# Mutating a minibinder against a molybdopterin-dependent oxidoreductase

The target is a molybdopterin-dependent oxidoreductase from Actinomycetota, or possibly one domain of it.

Target sequence: MPVTQWLFDPVLQIDAQAWRLRLPTRTLDLDELAALPQTTVRAVIDCTGGWWAEQVWSGVRLADLGLPASASVDVVSATGYRRRLPASDAATVLLATHAGGTPLADGHGGPVRLVVPGRRGFWWVKWVVAVEETDEPWWLQPPLPLQ

Starting binder sequence: DVLKYGQYPSEEESREFEKKIYEKFKELLKKLDELKRKYKNGEISRKEYLKQYAKLSYDFWKKYVKPFWKGVDSEAFRSEEKDMEYIYEDYYKQ

Folding the sequences together gives this model.
Amino acid sequence: MPVTQWLFDPVLQIDAQAWRLRLPTRTLDLDELAALPQTTVRAVIDCTGGWWAEQVWSGVRLADLGLPASASVDVVSATGYRRRLPASDAATVLLATHAGGTPLADGHGGPVRLVVPGRRGFWWVKWVVAVEETDEPWWLQPPLPLQ
Amino acid sequence: DVLKYGQYPSEEESREFEKKIYEKFKELLKKLDELKRKYKNGEISRKEYLKQYAKLSYDFWKKYVKPFWKGVDSEAFRSEEKDMEYIYEDYYKQ
């Protein structure tokens, strides 16, 4: 599966043991994330350049993080890139750690990326480090961000 | 057995599209940044900020993104189109 990378953007290498996920009420490491309910989905990722790939993804649904279900959330990358998701997506979107049963490689956003079934690949935030609540409209963000 | 992949336009057409849209998207980001600055400085109301943001986003998508996907039937593109029509109807048109 090709790496989902915009022209000339670097691939991050995140030390999995140092990785942390900041949530509104707590911070998780990978062991704590792995202790939450795990979900597996088959989903197609695409990129702005027109390629697509179907894969099996595994991780933790946003709905299973213990967040309020009534708010939009910003999912934030270590690069500063973010996508804002409507609250209704929380049951279907994953913080994924595995693709095809294998831990995500750096180029695929390891150790944790967003998997957003049925949405364009730029929604699938790589190198996730935070999930933040927001009162802003979910659409108040650039329509086709580069990442 | 589960991994499938494909390419809607040719690889060459896709690379050319990416190069073209990259420069146009950078132009859009500058406009959105300026719009945000005006809002933060009190130069425009929140209603006008949201309206102009929606206008810039929809116009960019319709001009540069939608034509590239012409004739492609995918769930992701249909979802994107639905999002953009929602923005147009609820915020830009108002």
């Amino acid at each position: 599966m090709p790496v989902t990378q915009w022209l000339f953007d670097p691939v991050l290498q995140i030390d999995a043991q140092a990785w942390r996920l900041r949530l509104p009420t707590r911070t998780l490491d990978l062991d704590e994330l792995a202790a939450l309910p795990q979900t597996t989905v088959r989903a197609v990722i695409d990129c702005t350049g027109g390629w697509w790939a179907e894969q099996v993804w595994s991780g933790v649904r946003l709905a299973d993080l213990g967040l309020p279900a009534s708010a939009s959330v910003d999912v934030v990358s270590a690069t500063g890139y973010r996508r804002r998701l409507p609250a209704s997506d929380a049951a279907t979107v994953l913080l994924a750690t595995h693709a095809g049963g294998t831990p995500l490689a750096d180029g695929h956003g390891g150790p944790v990326r967003l998997v957003v079934p049925g949405r364009r690949g730029f929604w699938w935030v790589k190198w996730v480090v935070a999930v933040e609540e927001t009162d802003e409209p979910w659409w108040l963000q650039p329509p086709l961000p580069l990442q | 057995d589960v991994l499938k992949y494909g390419q809607y336009p040719s690889e060459e057409e896709s690379r050319e599209f990416e190069k073209k849209i990259y420069e146009k998207f950078k132009e859009l980001l500058k406009k959105l940044d300026e719009l945000k600055r005006k809002y933060k400085n009190g130069e425009i109301s929140r209603k006008e900020y949201l309206k102009q943001y929606a206008k810039l986003s929809y116009d960019f998508w319709k001009k540069y993104v939608k034509p590239f996907w012409k004739g492609v039937d995918s769930e992701a593109f249909r979802s994107e189109e639905k999002d953009m029509e929602y923005i147009y109807e609820d915020y830009y048109k108002q």

All structures and effects on binding described here are computed predictions, not measurements.

## p.Pro9Lys

The binder's Pro9, in the loop after its strand, rests against target Gly50. With p.Pro9Lys, affinity for the target is predicted to increase. Lys9 only grazes Gly50, so direct contact does not explain the gain; removing proline may let the loop relax. This variant becomes the running best.

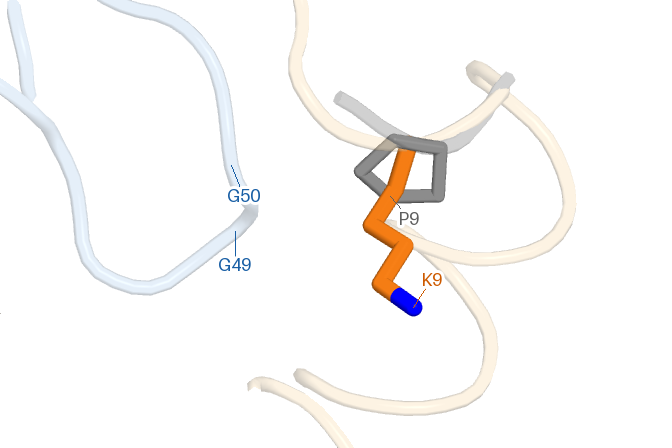
The p.Pro9Lys site with target Gly49 and Gly50, showing the old side chain in gray, the new in orange and target residues in blue. These views use one predicted model apiece and draw its polar contacts as dashes; only those that persist from model to model count as bonds in the text.

## p.Tyr5Gln/p.Arg46Tyr

Binder Tyr5, on the strand, touches target Ala53, while Arg46 in helix 2 forms a salt bridge with target Glu136. This variant is predicted to bind more avidly than the running best. Gln5 still meets Ala53, Tyr46 hydrogen-bonds to Glu136, and binder Ser74 gains a hydrogen bond to target Asp46. Either mutation could be responsible, and both are carried forward alongside Lys9.

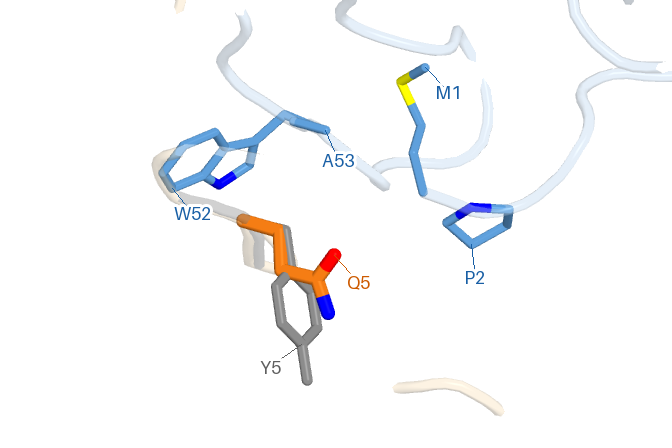
The p.Tyr5Gln site with target Met1, Pro2, Trp52 and Ala53.

## p.Phe17Trp

Phe17 in binder helix 1 lies against target Thr48. With p.Phe17Trp in place, the binder is predicted to match the running best. Tryptophan meets the same residue, suggesting that the larger ring finds little extra to grip. Phe17 stays.

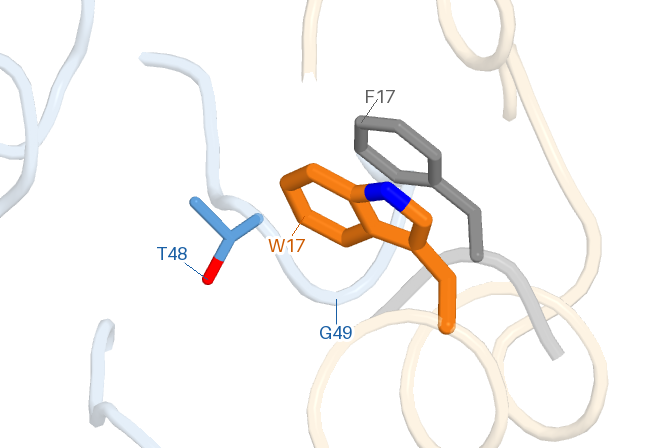
The p.Phe17Trp site with target Thr48 and Gly49.

## p.Ala76Pro

Ala76 in binder helix 3 nestles against target Asp46, Arg119 and Arg120. Predicted binding deteriorates versus the running best. Proline touches target Gly118 instead of Asp46, and binder Ser74 loses its hydrogen bond to Asp46. The rigid ring may disturb the local backbone, and alanine is retained.

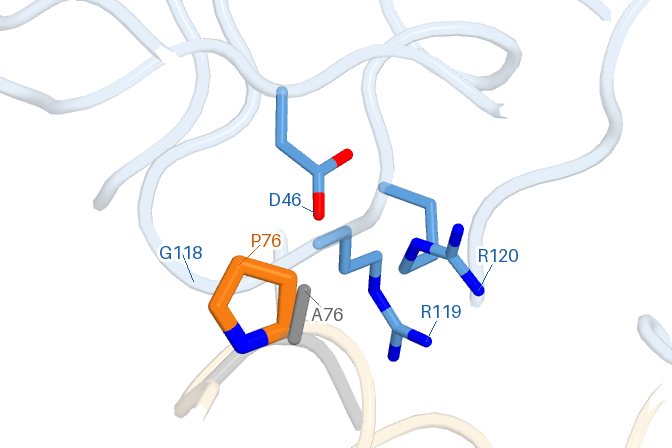
The p.Ala76Pro site with target Asp46, Gly118, Arg119 and Arg120.

## p.Phe60Tyr

Phe60 in binder helix 2 scarcely reaches target Pro143. Relative to the running best, p.Phe60Tyr is expected to give an equivalent binder. Tyrosine contacts target Leu144, but binder Trp69 loses packing against target Thr48 and Gly50. Gains and losses may cancel, and the mutation is set aside.

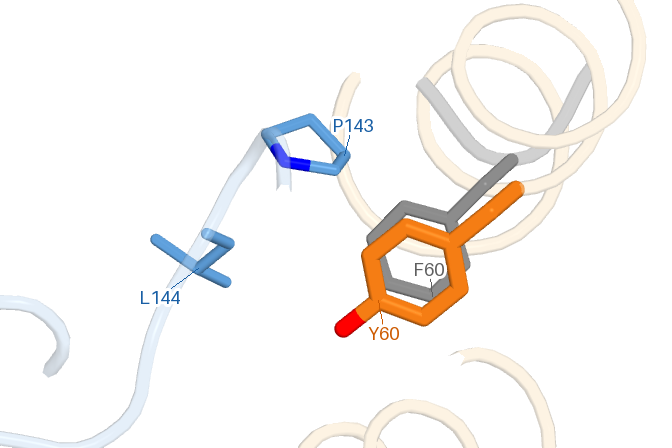
The p.Phe60Tyr site with target Pro143 and Leu144.

## p.Lys4Glu/p.Ala76Pro

On the binder's strand, Lys4 touches target Trp52 and holds Glu54 through a backbone hydrogen bond and a salt bridge. Binder Ala76 meets target Asp46, Arg119 and Arg120. With both mutated, affinity is expected to decrease.

Glu4 keeps the backbone bond but puts like charges together, and Pro76 again loses Asp46. Proline was unfavorable alone, so it could account for the decline. Neither mutation is kept.

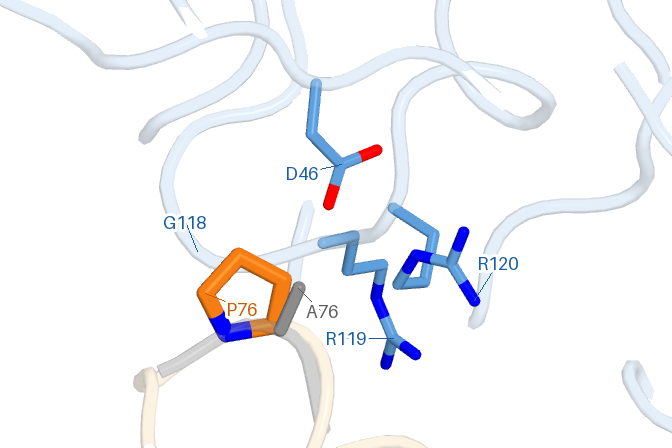
The p.Ala76Pro site in this pair, with target Asp46 and Gly118 to Arg120.

## p.Leu50Ser

Leu50 in binder helix 2 sits among target Pro137, Trp139 and Leu140. The p.Leu50Ser variant is predicted to bind less avidly than the running best. Serine reaches only Trp139 and is probably too small and polar to cover this hydrophobic patch. Leucine stays.

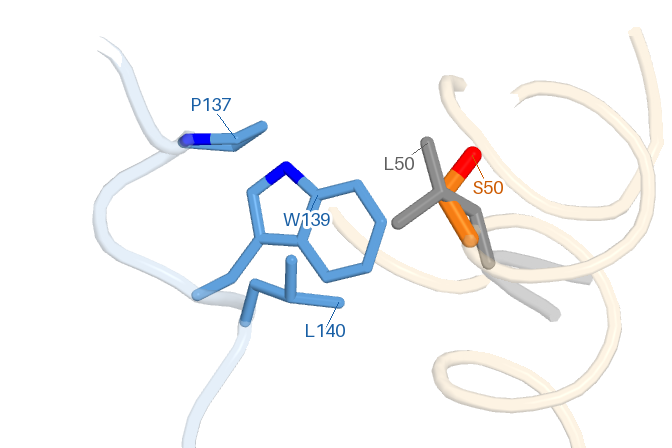
The p.Leu50Ser site with target Pro137, Trp139 and Leu140.

## p.Leu29Val

Leu29 in binder helix 1 touches target Pro142. With p.Leu29Val in place, modelled binding matches the running best. The shorter valine makes no stable target contact, which suggests that this one is dispensable. The running best is unchanged.

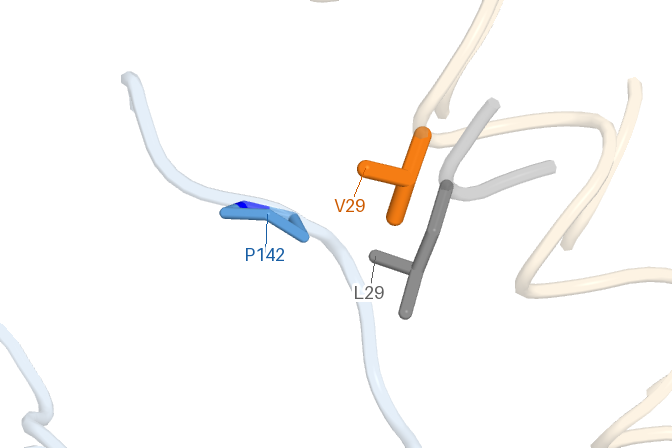
The p.Leu29Val site with target Pro142.

## p.Ile87Val

Ile87 in binder helix 3 leans on target Trp139. Computed binding holds steady versus the running best. Valine contacts both Trp138 and Trp139 of the target, so a smaller branched hydrophobe seems sufficient. It is not adopted.

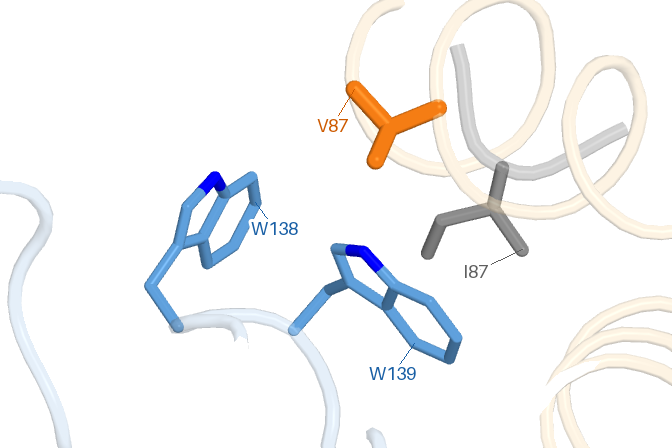
The p.Ile87Val site with target Trp138 and Trp139.

## p.Phe25Asp/p.Ala76Pro

Phe25 in binder helix 1 fits among target Trp6, Pro142, Leu144 and Pro145, while binder Ala76 adjoins target Asp46, Arg119 and Arg120. Relative to the running best, the pair makes a poorer predicted binder.

Asp25 trades its hydrophobic partners for target Leu146, hydrogen-bonding to that backbone, and Pro76 now meets target Val44. A charge probably suits the nonpolar cluster badly, but its cost cannot be separated from proline's. Both are discarded.

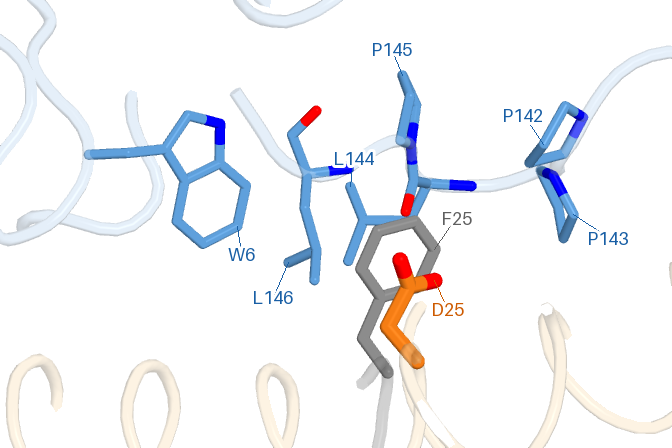
The p.Phe25Asp site with target Trp6 and Pro142 to Leu146.

## p.Leu3Gln

Leu3 on the binder's strand contacts target Arg42 and Gln55 and pairs with the backbone of Glu54. With p.Leu3Gln, affinity is predicted to fall. Glutamine retains only Gln55, and binder Asp1 and Val2 also lose contacts. Leucine, which stays, may help seat this end of the strand.

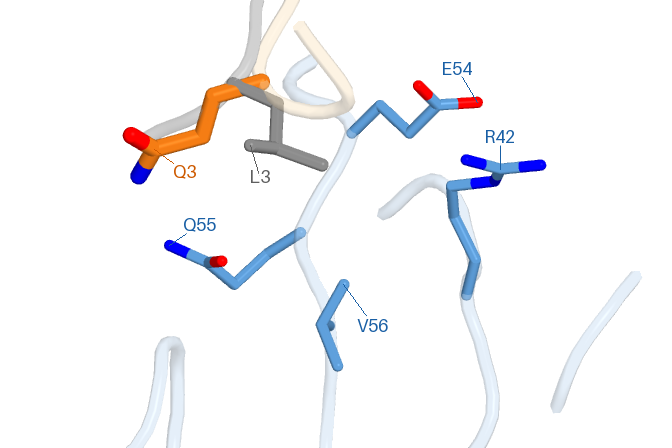
The p.Leu3Gln site with target Arg42, Glu54, Gln55 and Val56.

## p.Ser57Tyr

Ser57 in binder helix 2 abuts target Pro143. The p.Ser57Tyr variant is expected to bind less avidly than the running best. Tyrosine still meets Pro143, as binder Phe25 and Phe60 now do, but binder Leu32 loses target Pro142. The bulky ring may force its neighbors into a poorer fit, and serine is retained.

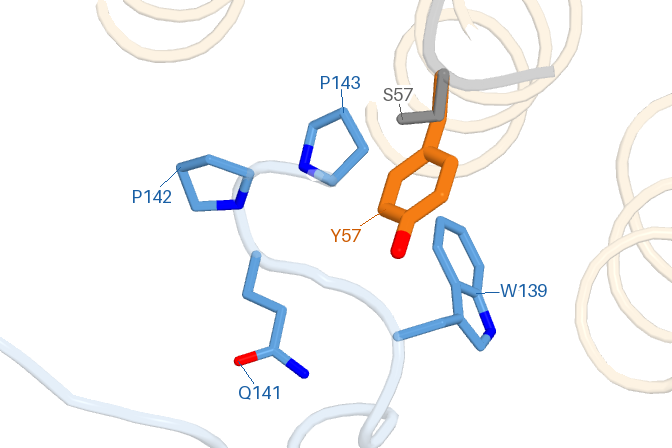
The p.Ser57Tyr site with target Trp139 and Gln141 to Pro143.

## p.Asp1Gln/p.Gly6Arg

The backbone of the binder's terminal Asp1 hydrogen-bonds to target Gln55, and Gly6 in its strand pairs with the backbone of target Trp52. With both mutations in place, the binder is predicted to underperform the running best.

Both bonds survive and Arg6 lies against Trp52, though binder Leu3 slips off Gln55. These contacts do not clearly explain the decline, and neither mutation is kept.

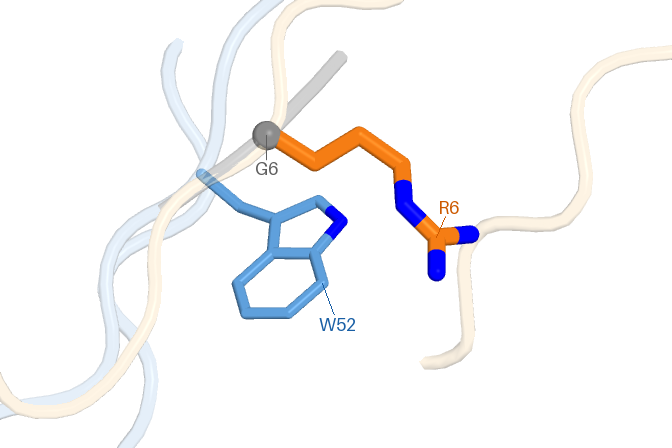
The p.Gly6Arg site with target Trp52.

## p.Lys4Glu/p.Tyr22Ile

Binder Lys4 engages target Trp52 and Glu54, while Tyr22 in helix 1 touches target Trp6. Predicted binding holds steady versus the running best. Glu4 loses the salt bridge but preserves backbone pairing, and Ile22 contacts target Leu146 instead. The bridge appears nonessential, unless isoleucine compensates. The pair is set aside.

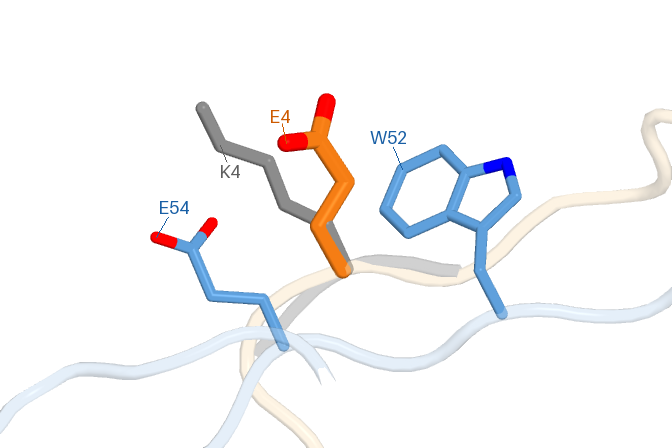
The p.Lys4Glu site with target Trp52 and Glu54.

## p.Asp1Leu/p.Ala54Ile

Binder Asp1 bonds through its backbone to target Gln55, and Ala54 in helix 2 touches target Trp139. Relative to the running best, this variant is expected to be a poorer binder. Both contacts persist, but binder Tyr53 loses Trp139. Isoleucine may crowd its neighbor, although removing Asp1 could also matter. Neither mutation is adopted.

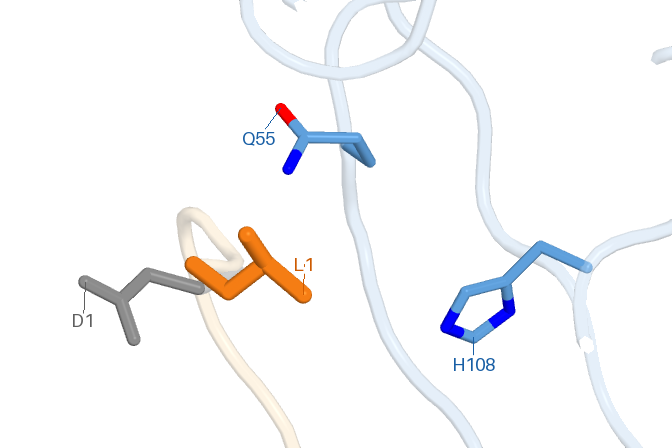
The p.Asp1Leu site with target Gln55 and His108.

## p.Lys9Arg/p.Leu50Tyr

Binder Lys9 skims target Gly50, while Leu50 covers target Pro137, Trp139 and Leu140. With these mutations, affinity is predicted to drop sharply. Arg9 remains at the fringe, and Tyr50 keeps only Trp139. As with serine, lost coverage of the patch is a plausible cause, though arginine may contribute. Both are discarded.

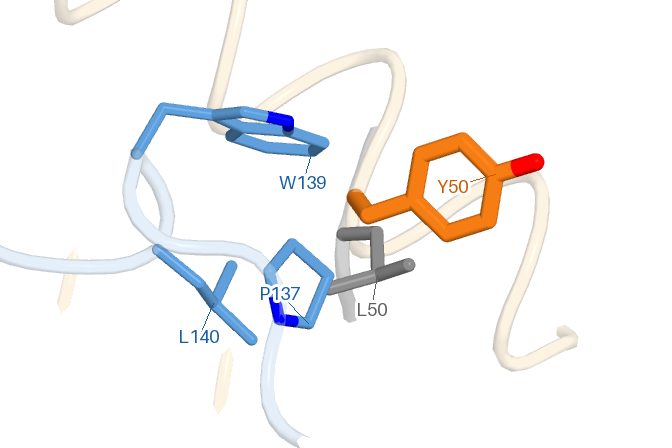
The p.Leu50Tyr site with target Pro137, Trp139 and Leu140.

## p.Gln5Tyr/p.Gln7Arg

On the binder's strand, Gln5 touches target Ala53 and Gln7 touches target Trp51. This variant is expected to bind less avidly than the running best.

The restored Tyr5 merely brushes target Trp51 and Trp52, while Arg7 meets Trp52 and forms a salt bridge with target Asp46. The new bridge may not repay the altered strand packing. Both glutamines stay.

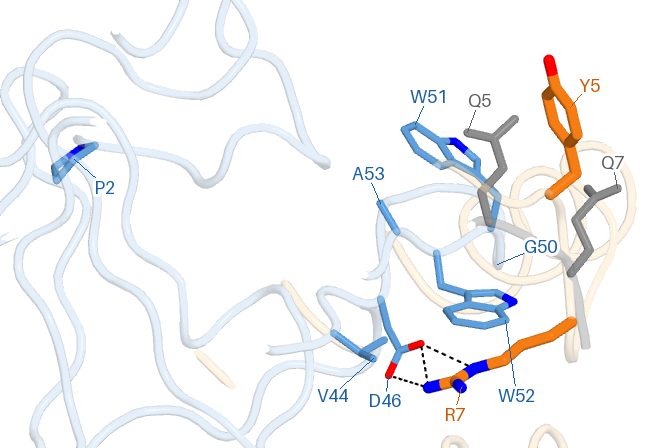
The p.Gln5Tyr/p.Gln7Arg sites with target residues including Asp46, Trp51, Trp52 and Ala53.

## p.Glu75Leu/p.Glu80Tyr

In binder helix 3, Glu75 touches target Gly118 and Glu80 forms a salt bridge with target Arg120. With both replaced, the binder is predicted to fall far below the running best.

Leu75 now meets target Trp52, and Tyr80 contacts target Phe122, Trp123 and Pro143. Removing negative charge beside the target's arginines is a plausible cause, though neither mutation is tested alone. Both glutamates stay.

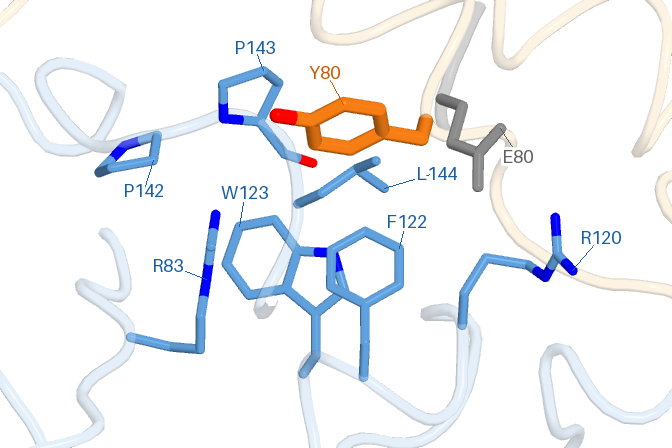
The p.Glu80Tyr site with target residues including Arg120, Phe122, Trp123 and Pro143.

## The final design

The best design carries p.Tyr5Gln/p.Pro9Lys/p.Arg46Tyr. It is predicted to bind far better than the start, with a confidently modelled interface.

Final sequence: DVLKQGQYKSEEESREFEKKIYEKFKELLKKLDELKRKYKNGEISYKEYLKQYAKLSYDFWKKYVKPFWKGVDSEAFRSEEKDMEYIYEDYYKQ

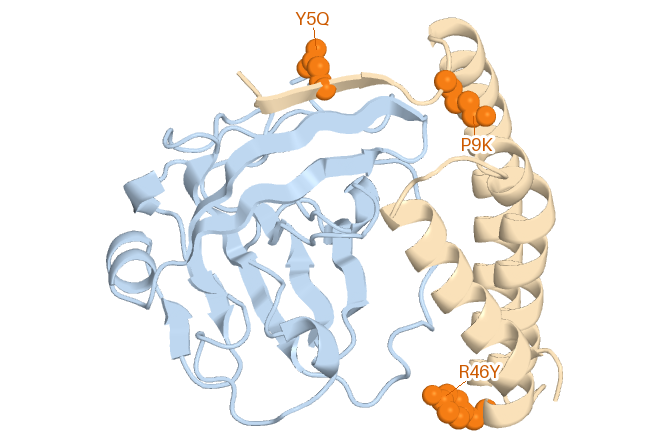
The final complex, with the target in pale blue, the binder in pale orange and side chains that differ from the start as orange spheres.

## What this target wants from a binder

The predictions favor backbone pairing between the binder's strand region and target Gly50, Trp52 and Glu54, supported by hydrophobic Leu3. They prefer lysine to proline at binder position 9, and Gln5 with Tyr46 as a pair.

Along target Pro137 to Pro145, they favor well-fitted hydrophobic packing: leucine at binder position 50, a small residue at 57 and, less certainly, alanine at 54 and an aromatic ring at 25. Near target Arg119 and Arg120, they favor keeping binder Ala76 and the acidic pair Glu75 and Glu80.

Conservative changes at binder positions 17, 29, 60 and 87 make little predicted difference. The predictions argue against proline at 76, polar replacements for Leu3 or Leu50, bulk at 57, and removing both of those glutamates, even when new contacts appear in exchange.